# Nanobody mutations against an Actinomycetes polyketide cyclase

Target, polyketide cyclase from Actinomycetes: MRRSEVSTSALGPVPVAEAWERYADPSRWADWAPHLRRVELDGVPAGGSSRLHAGMSGRVHGRLGLAVDFVVDAVDEPARTWSWTVRLVRPVPGPFRLDLHHTLVEVPDDTGTSTVAGLVLRGPAPVVLAYRPVARWALRRLVS

Starting nanobody, numbered sequentially along the chain: EVQLVESGGGLVQAGGSLRLSCVASGIDISIYAMAWYRQPPGNERDWVATIYIDVILYADSVKGRFTVSRDNAKNTLYLQMNSLEPEDTATYYCWDYTSKIWGQGTLVTVSS

Backbone model:
């Protein structure tokens, strides 16, 4: 199956360190990401928390009955980047995977600094194209 | 290893135009944040513009006169400078926010 790469980004005033903590704490993902209901982490009791790290796995329950299983592939806290792979579980498990690479960058402006959240998606073309606007919506919330 | 090579600088009369290029290797500029900075003679480096995926920002001093762009196939970042003023005289550098690597710079001199 041919894989496509697409990207999106969002600019906002949230300090880069705070935006990073919103990524680094999966228990907060549903607070800013409007398409997510909740996150379950493997090996962590319901209602518990764990800081994002390579090898972390779990399940994200989205709205509209969708769910994905995920594995975190890499986390670089000093560079404020992280990557993860997700696979559809509900409504039907499939062989498809979506690879996501997240970057946060503090950028200057004439009045101070702002944060840009970037996201690169790799996966089947229909999936990455359909998800890109949803991801952009979530990124706007992350940095707002 | 990330390498950035600027070119296109030169001497130009006030009101003129130049296009600078920054050829990158070791990084995919289509998905990483890149910037232009400039260092006037005897001064510190000043931010000029940032491009990151679909976010583009400019310093107030260059808005409307400078345009940043890129050619992803050539992995090359551009700075189109129009309506140049003597105050734009500087060595211009491209910058990679992720690797924190500078290019060697290209000198732009604007004569009145």
């Amino acid at each position: 199956m041919r894989r496509s790469e697409v990207s999106t980004s969002a600019l906002g005033p949230v300090p880069v360190a705070e935006a990073w903590e919103r990524y680094a704490d999966p228990s907060r993902w549903a607070d800013w990401a409007p398409h997510l209901r909740r996150v379950e982490l493997d090996g962590v009791p319901a209602g518990g928390s764990s800081r994002l790290h390579a090898g972390m796995s779990g399940r994200v329950h989205g709205r509209l009955g969708l769910a994905v299983d995920f594995v975190v592939d890499a986390v670089d806290e000093p560079a404020r980047t992280w990557s993860w792979t997700v696979r559809l579980v509900r409504p039907v498990p499939g062989p498809f995977r979506l690879d996501l690479h997240h970057t946060l960058v503090e950028v200057p402006d004439d009045t101070g600094t702002s944060t840009v959240a970037g996201l690169v998606l790799r996966g089947p073309a229909p999936v990455v194209l359909a998800y890109r606007p949803v991801a952009r919506w979530a990124l706007r919330r992350l940095v707002s | 290893e990330v390498q950035l090579v600027e070119s296109g600088g030169g001497l130009v009369q006030a009101g003129g135009s130049l296009r600078l290029s920054c050829v990158a290797s070791g990084i995919d500029i289509s998905i990483y944040a890149m910037a232009w900075y400039r260092q006037p003679p005897g001064n510190e480096r000043d931010w000029v513009a940032t491009i990151y995926i679909d976010v583009i920002l400019y310093a107030d001093s260059v808005k409307g006169r400078f345009t940043v762009s890129r050619d992803n196939a050539k992995n090359t970042l551009y700075l189109q400078m129009n309506s140049l003023e003597p105050e734009d005289t500087a060595t211009y550098y491209c910058w990679d926010y992720t690797s924190k690597i500078w290019g060697q710079g290209t000198l732009v001199t604007v004569s009145s």

All structures and binding effects here were computed, and only experiments could confirm them.

## Tyr97Arg

This mutant came out far behind the starting design in the prediction. The nanobody's Tyr97, in CDR3, had rested against the target's Val105, Val107 and Pro108, whereas with arginine no reliable binding arrangement emerged. A flexible, charged side chain was probably a poor substitute for a ring on this nonpolar patch.

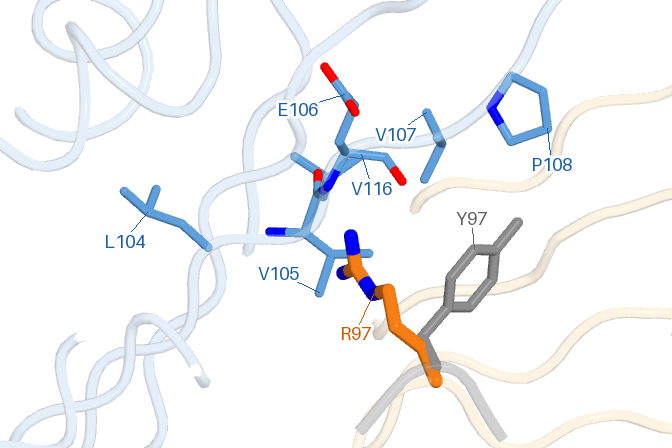
Tyr97Arg laid onto the earlier design's pose, with the old side chain gray, the new one orange and target residues, including Val105, Val107 and Pro108, blue. Each close-up shows one of several predicted models, with close polar atoms joined by dashes; only those that persist from model to model count as bonds in the text.

## Ile29Val + Asp54Glu

The pair came out ahead in the prediction and became the incumbent, so both mutations were carried forward. Position 29, in CDR1, made no lasting target contact with either side chain. In CDR2, Asp54 had hydrogen-bonded to the target's Ser9 and formed a salt bridge with its Arg136. Glu54 lacked that bridge in this model, but kept the bonding to Ser9, added hydrogen bonds to Thr8 and the Ser9 backbone, and lay against both residues.

The nanobody's Thr50 also gained contact with the target's Val107, and its Val55 with Ala10. Glutamate's extra reach may have suited this polar stretch of strand, but neither mutation was tested alone, so the credit could not be assigned.

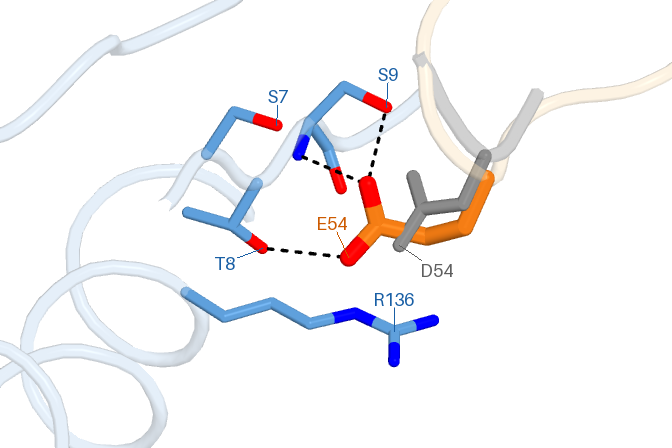
Asp54Glu beside the target's Ser7, Thr8, Ser9 and Arg136.

## Tyr97Asp

Aspartate at 97 came out behind the incumbent in the prediction. It touched the target's Val105 but no longer reached Val107 or Pro108. The nanobody's Tyr52 gained a hydrogen bond to the target's Thr103, which apparently did not offset leaving a short, charged group beside nonpolar residues.

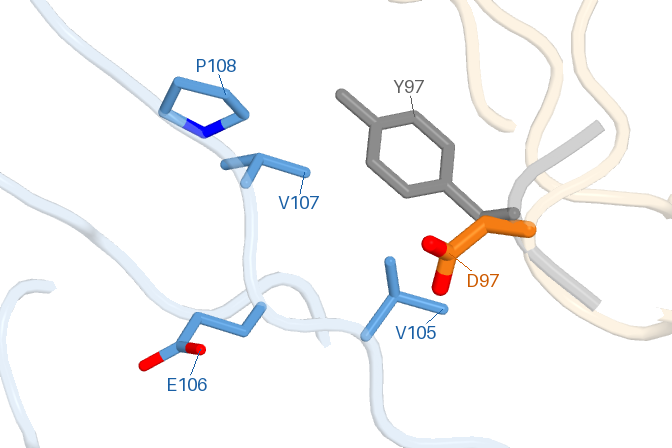
Tyr97Asp with the target's Val105, Val107 and Pro108.

## Val55Tyr

The prediction put this mutant far behind. The incumbent's Val55, in CDR2, made a backbone hydrogen bond to the target's Ser9 and nestled among Ser9, Ala10, Leu11 and Val116. With tyrosine, the nanobody could not be placed with confidence, suggesting that the site had too little room for a ring.

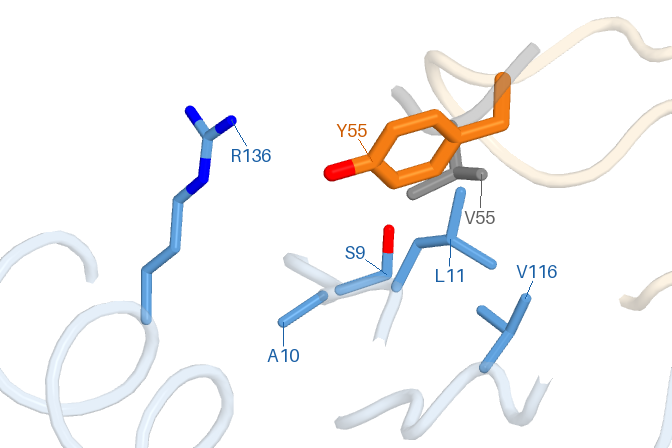
Val55Tyr near the target's Ser9, Ala10, Leu11 and Val116.

## Tyr52Ile

Isoleucine at 52 also came out far behind in the prediction. Tyr52, in CDR2, had spread across the target's Thr103, Val105, Val116 and Gly118 while its backbone hydrogen-bonded to Ser9. The mutant gave no dependable model of the complex. Glycine leaves a shallow opening on a strand's surface, and a flat ring plausibly covered it in a way that a branched side chain could not.

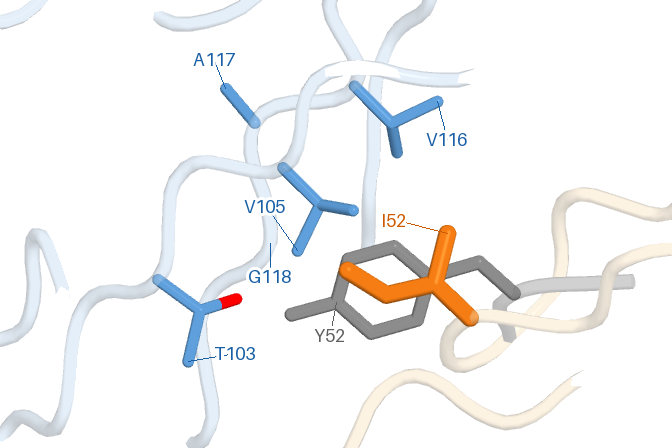
Tyr52Ile facing the target's Thr103, Val105, Val116 and Gly118.

## Tyr97Asn

In the prediction, this mutant came out far behind the incumbent. Asn97 traded all of tyrosine's nonpolar contacts for a hydrogen bond to the backbone of the target's Glu106, and the bond between the nanobody's Tyr52 and the target's Thr103 reappeared. Covering the patch seemed to matter more than adding polar bonds, since even an uncharged amide fared poorly.

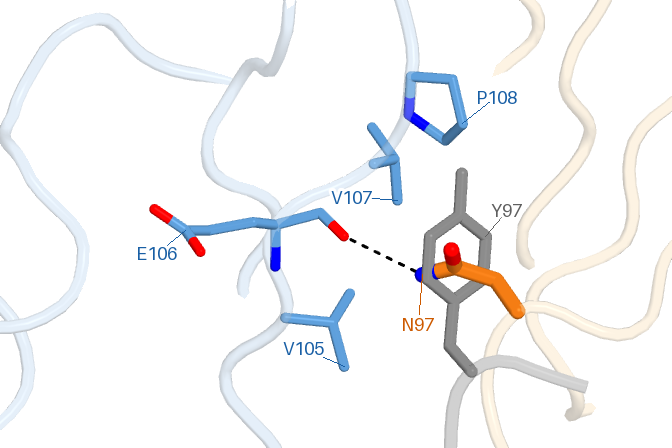
Tyr97Asn beside the target's Val105, Glu106, Val107 and Pro108.

## Tyr97Val

Valine came out behind tyrosine in the prediction. Of the three target residues the ring had covered, it reached only Val105. The nanobody's Ala33 and Leu57 also lost touch with the target's Val105 and Val107, respectively, although its Trp47 gained contact with Asp110 and its Tyr52 bonded to Thr103. Valine was nonpolar enough but probably too short to span the patch.

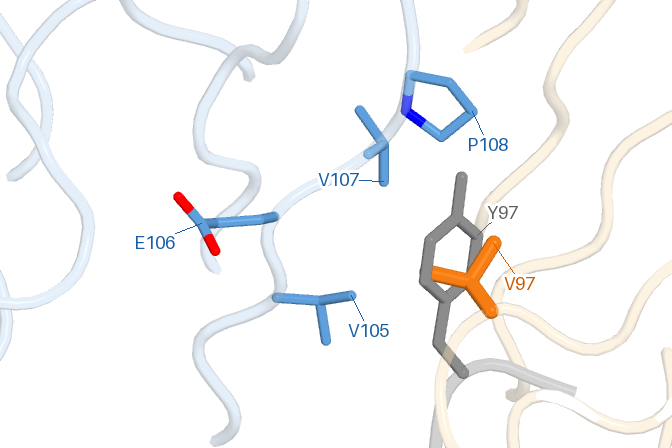
Tyr97Val with the target's Val105, Val107 and Pro108.

## Val55Ile

Adding a single carbon left this mutant far behind in the prediction. Ile55 still met the target's Leu11 and Val116, but lost valine's contacts with Ser9 and Ala10, including the backbone hydrogen bond. Even this modest extra bulk may have pushed CDR2 away from the target strand.

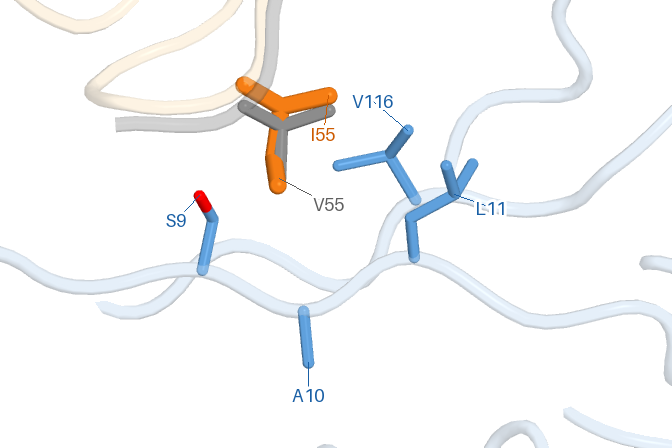
Val55Ile among the target's Ser9, Ala10, Leu11 and Val116.

## Ile31Phe + Val55Tyr

Together these came out far behind in the prediction. In the incumbent, Ile31 of CDR1 leaned on the target's Val120, and Val55 filled its site beside Leu11 and Val116. The double mutant had no trustworthy placement on the target. Val55Tyr had done the same alone, so the effect of phenylalanine at 31 remained unknown.

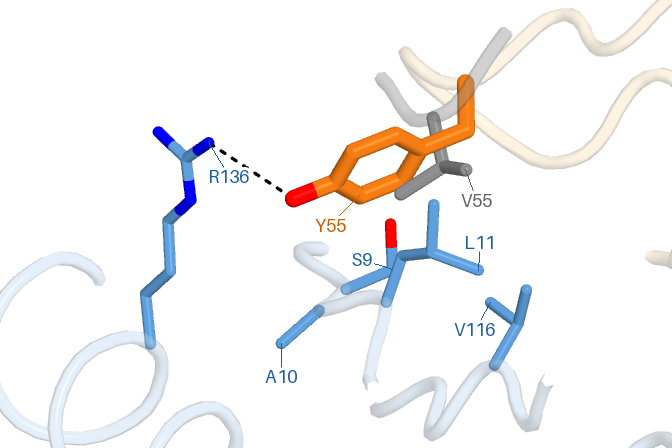
The Val55Tyr mutation of the pair, near the target's Ser9, Ala10, Leu11 and Val116.

## Tyr97Phe

Removing the hydroxyl at 97 put the mutant behind in the prediction. Phe97 kept the contacts with the target's Val105, Val107 and Pro108. Elsewhere, the nanobody's Leu57 lost the target's Val107, its Tyr52 bonded to Thr103, and its Asp28 no longer sat near the like-charged Glu5. These mixed changes did not clearly explain the result, and tyrosine's hydroxyl had shown no hydrogen bond to the target.

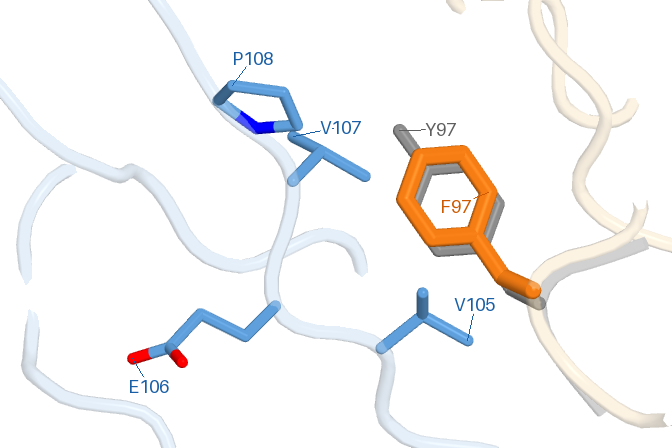
Tyr97Phe against the target's Val105, Val107 and Pro108.

## Ala33Ile

This CDR1 mutant came out far behind the incumbent in the prediction. Like alanine, Ile33 touched the target's Val105, but the nanobody's Tyr52 lost its own contact with that residue and its Thr50 lost Val107. The larger side chain probably acted as a wedge, holding its neighbors off the strand.

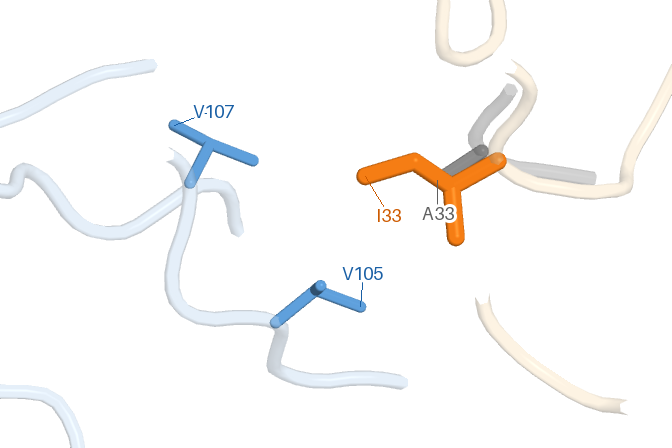
Ala33Ile next to the target's Val105 and Val107.

## Val55Trp

Tryptophan at 55 came out far behind in the prediction. Valine's close fit against the target's Ser9, Ala10, Leu11 and Val116 gave way to a complex that could not be modelled reliably. As with tyrosine and isoleucine, crowding was the likely cause.

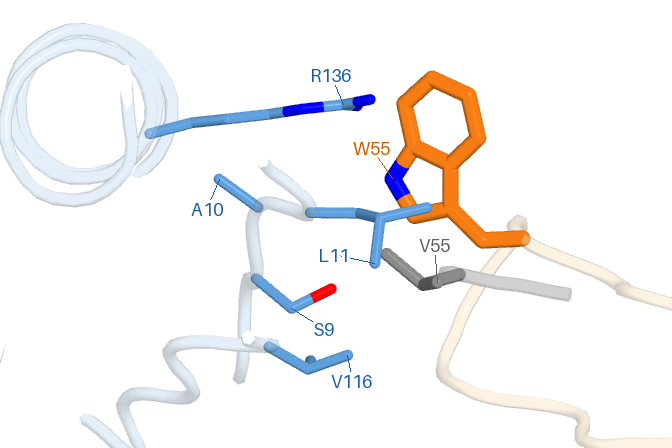
Val55Trp near the target's Ser9, Ala10, Leu11 and Val116.

## Ile53Ala

The prediction placed this CDR2 mutant behind the incumbent. Ile53 had lain along the target's Ser7, Thr8 and Ser9, while alanine reached only the first two. The nanobody's Ile31 gained contacts with the target's Glu5 and Val6 and a backbone hydrogen bond to Ser7. However, its Ala33, Trp47 and Thr50 lost the target's Val105, Asp109 and Val107, respectively. The smaller side chain may have let the nanobody tilt toward one end of the site at the expense of the other.

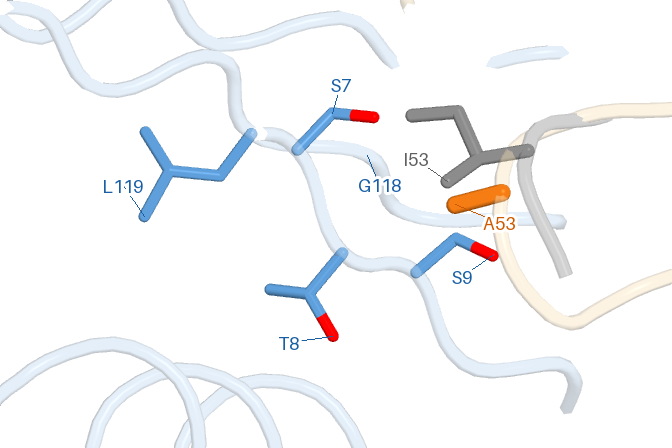
Ile53Ala along the target's Ser7, Thr8 and Ser9.

## Ile53Ser

Serine in the same place came out far behind in the prediction. It hydrogen-bonded to the target's Ser7 and to the backbone of Ser7 and Thr8, and the nanobody's Tyr52 bonded to Thr103. Yet contact between position 53 and the target's Ser9 was again lost, as was a hydrogen bond from the nanobody's Glu54 to Ser9. Although this stretch of the target was polar, isoleucine's bulk appeared more useful than new hydrogen bonds.

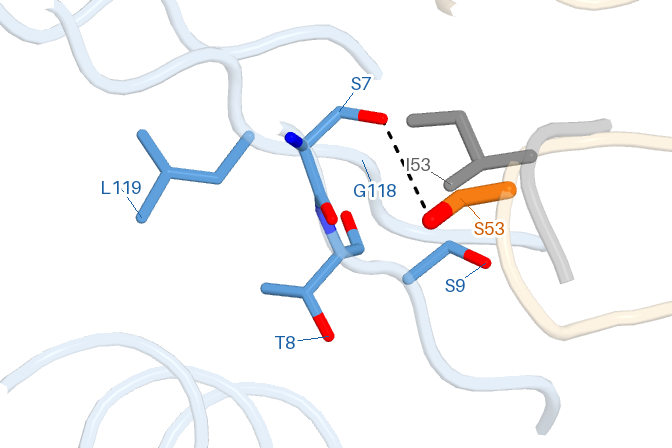
Ile53Ser along the target's Ser7, Thr8 and Ser9.

## Ser99Asn

This CDR3 mutant came out ahead in the prediction and became the incumbent, retaining Val29 and Glu54. Neither serine nor asparagine at 99 touched the target consistently, and the only change at the interface was that the nanobody's Leu57 lost contact with the target's Val107. The contacts did not explain the gain.

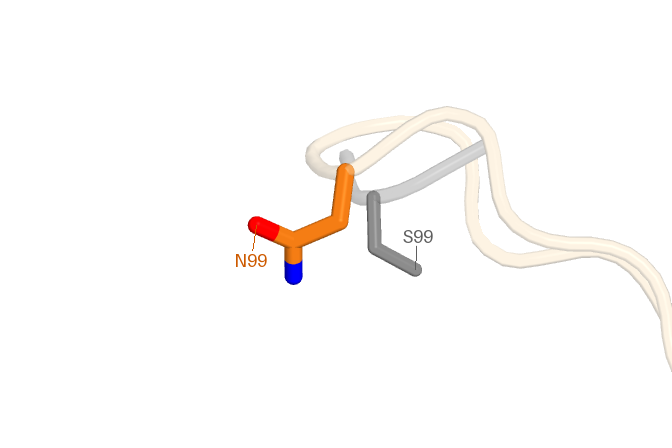
Ser99Asn, with no target residue close enough to be drawn.

## Tyr52Phe

Phenylalanine at 52 came out ahead of the Asn99 incumbent in the prediction and was kept. It preserved the backbone hydrogen bond to the target's Ser9 and the contacts with Val105, Val116 and Gly118. It also reached Thr103, which tyrosine had not touched in that incumbent, and the nanobody's Leu57 regained the target's Val107. Taken with Tyr52Ile, this suggested that the ring was the important part and settled more easily without its hydroxyl.

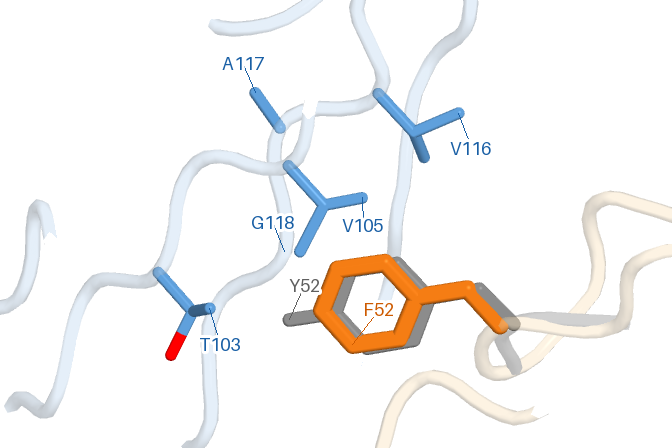
Tyr52Phe against the target's Thr103, Val105, Val116 and Gly118.

## Final design

The best design carried Ile29Val + Tyr52Phe + Asp54Glu + Ser99Asn and came out far ahead of the starting nanobody in the prediction. Its interface was modelled with confidence and included a salt bridge between the nanobody's Glu54 and the target's Arg136.

Final sequence: EVQLVESGGGLVQAGGSLRLSCVASGIDVSIYAMAWYRQPPGNERDWVATIFIEVILYADSVKGRFTVSRDNAKNTLYLQMNSLEPEDTATYYCWDYTNKIWGQGTLVTVSS

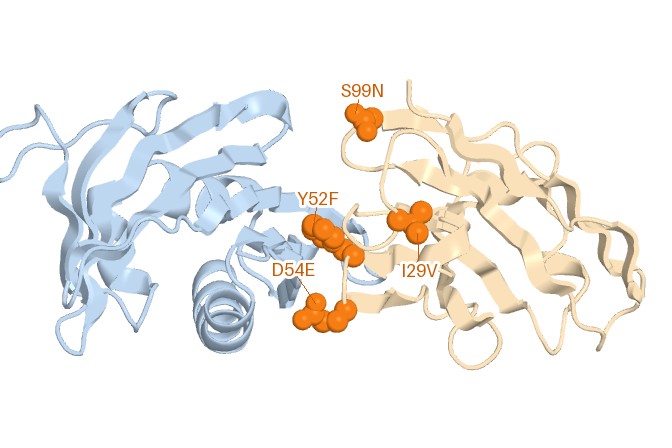
The whole final complex, with the target pale blue, the nanobody pale orange and the side chains that differ from the start as orange spheres.

## What the predictions favored

CDR2 carried much of the interface, with backbone hydrogen bonds from positions 52, 54 and 55 to the target's Ser9. The predictions favored an aromatic ring at 52, preferably phenylalanine, over the target's Thr103, Val105, Val116 and Gly118. They preferred isoleucine's bulk at 53 and compact valine at 55. Glutamate at 54 suited the target's Thr8, Ser9 and Arg136, though it was introduced only alongside Val29.

Outside CDR2, the target's nonpolar Val105, Val107 and Pro108 patch was best served by tyrosine at 97, with small alanine at 33 beside Val105. Asparagine at 99 helped for no evident reason.

The changes to avoid were larger side chains at 33 and 55, smaller ones at 53, loss of the ring at 52, and short or charged residues at 97. In these predictions, new hydrogen bonds did not make up for lost nonpolar contact.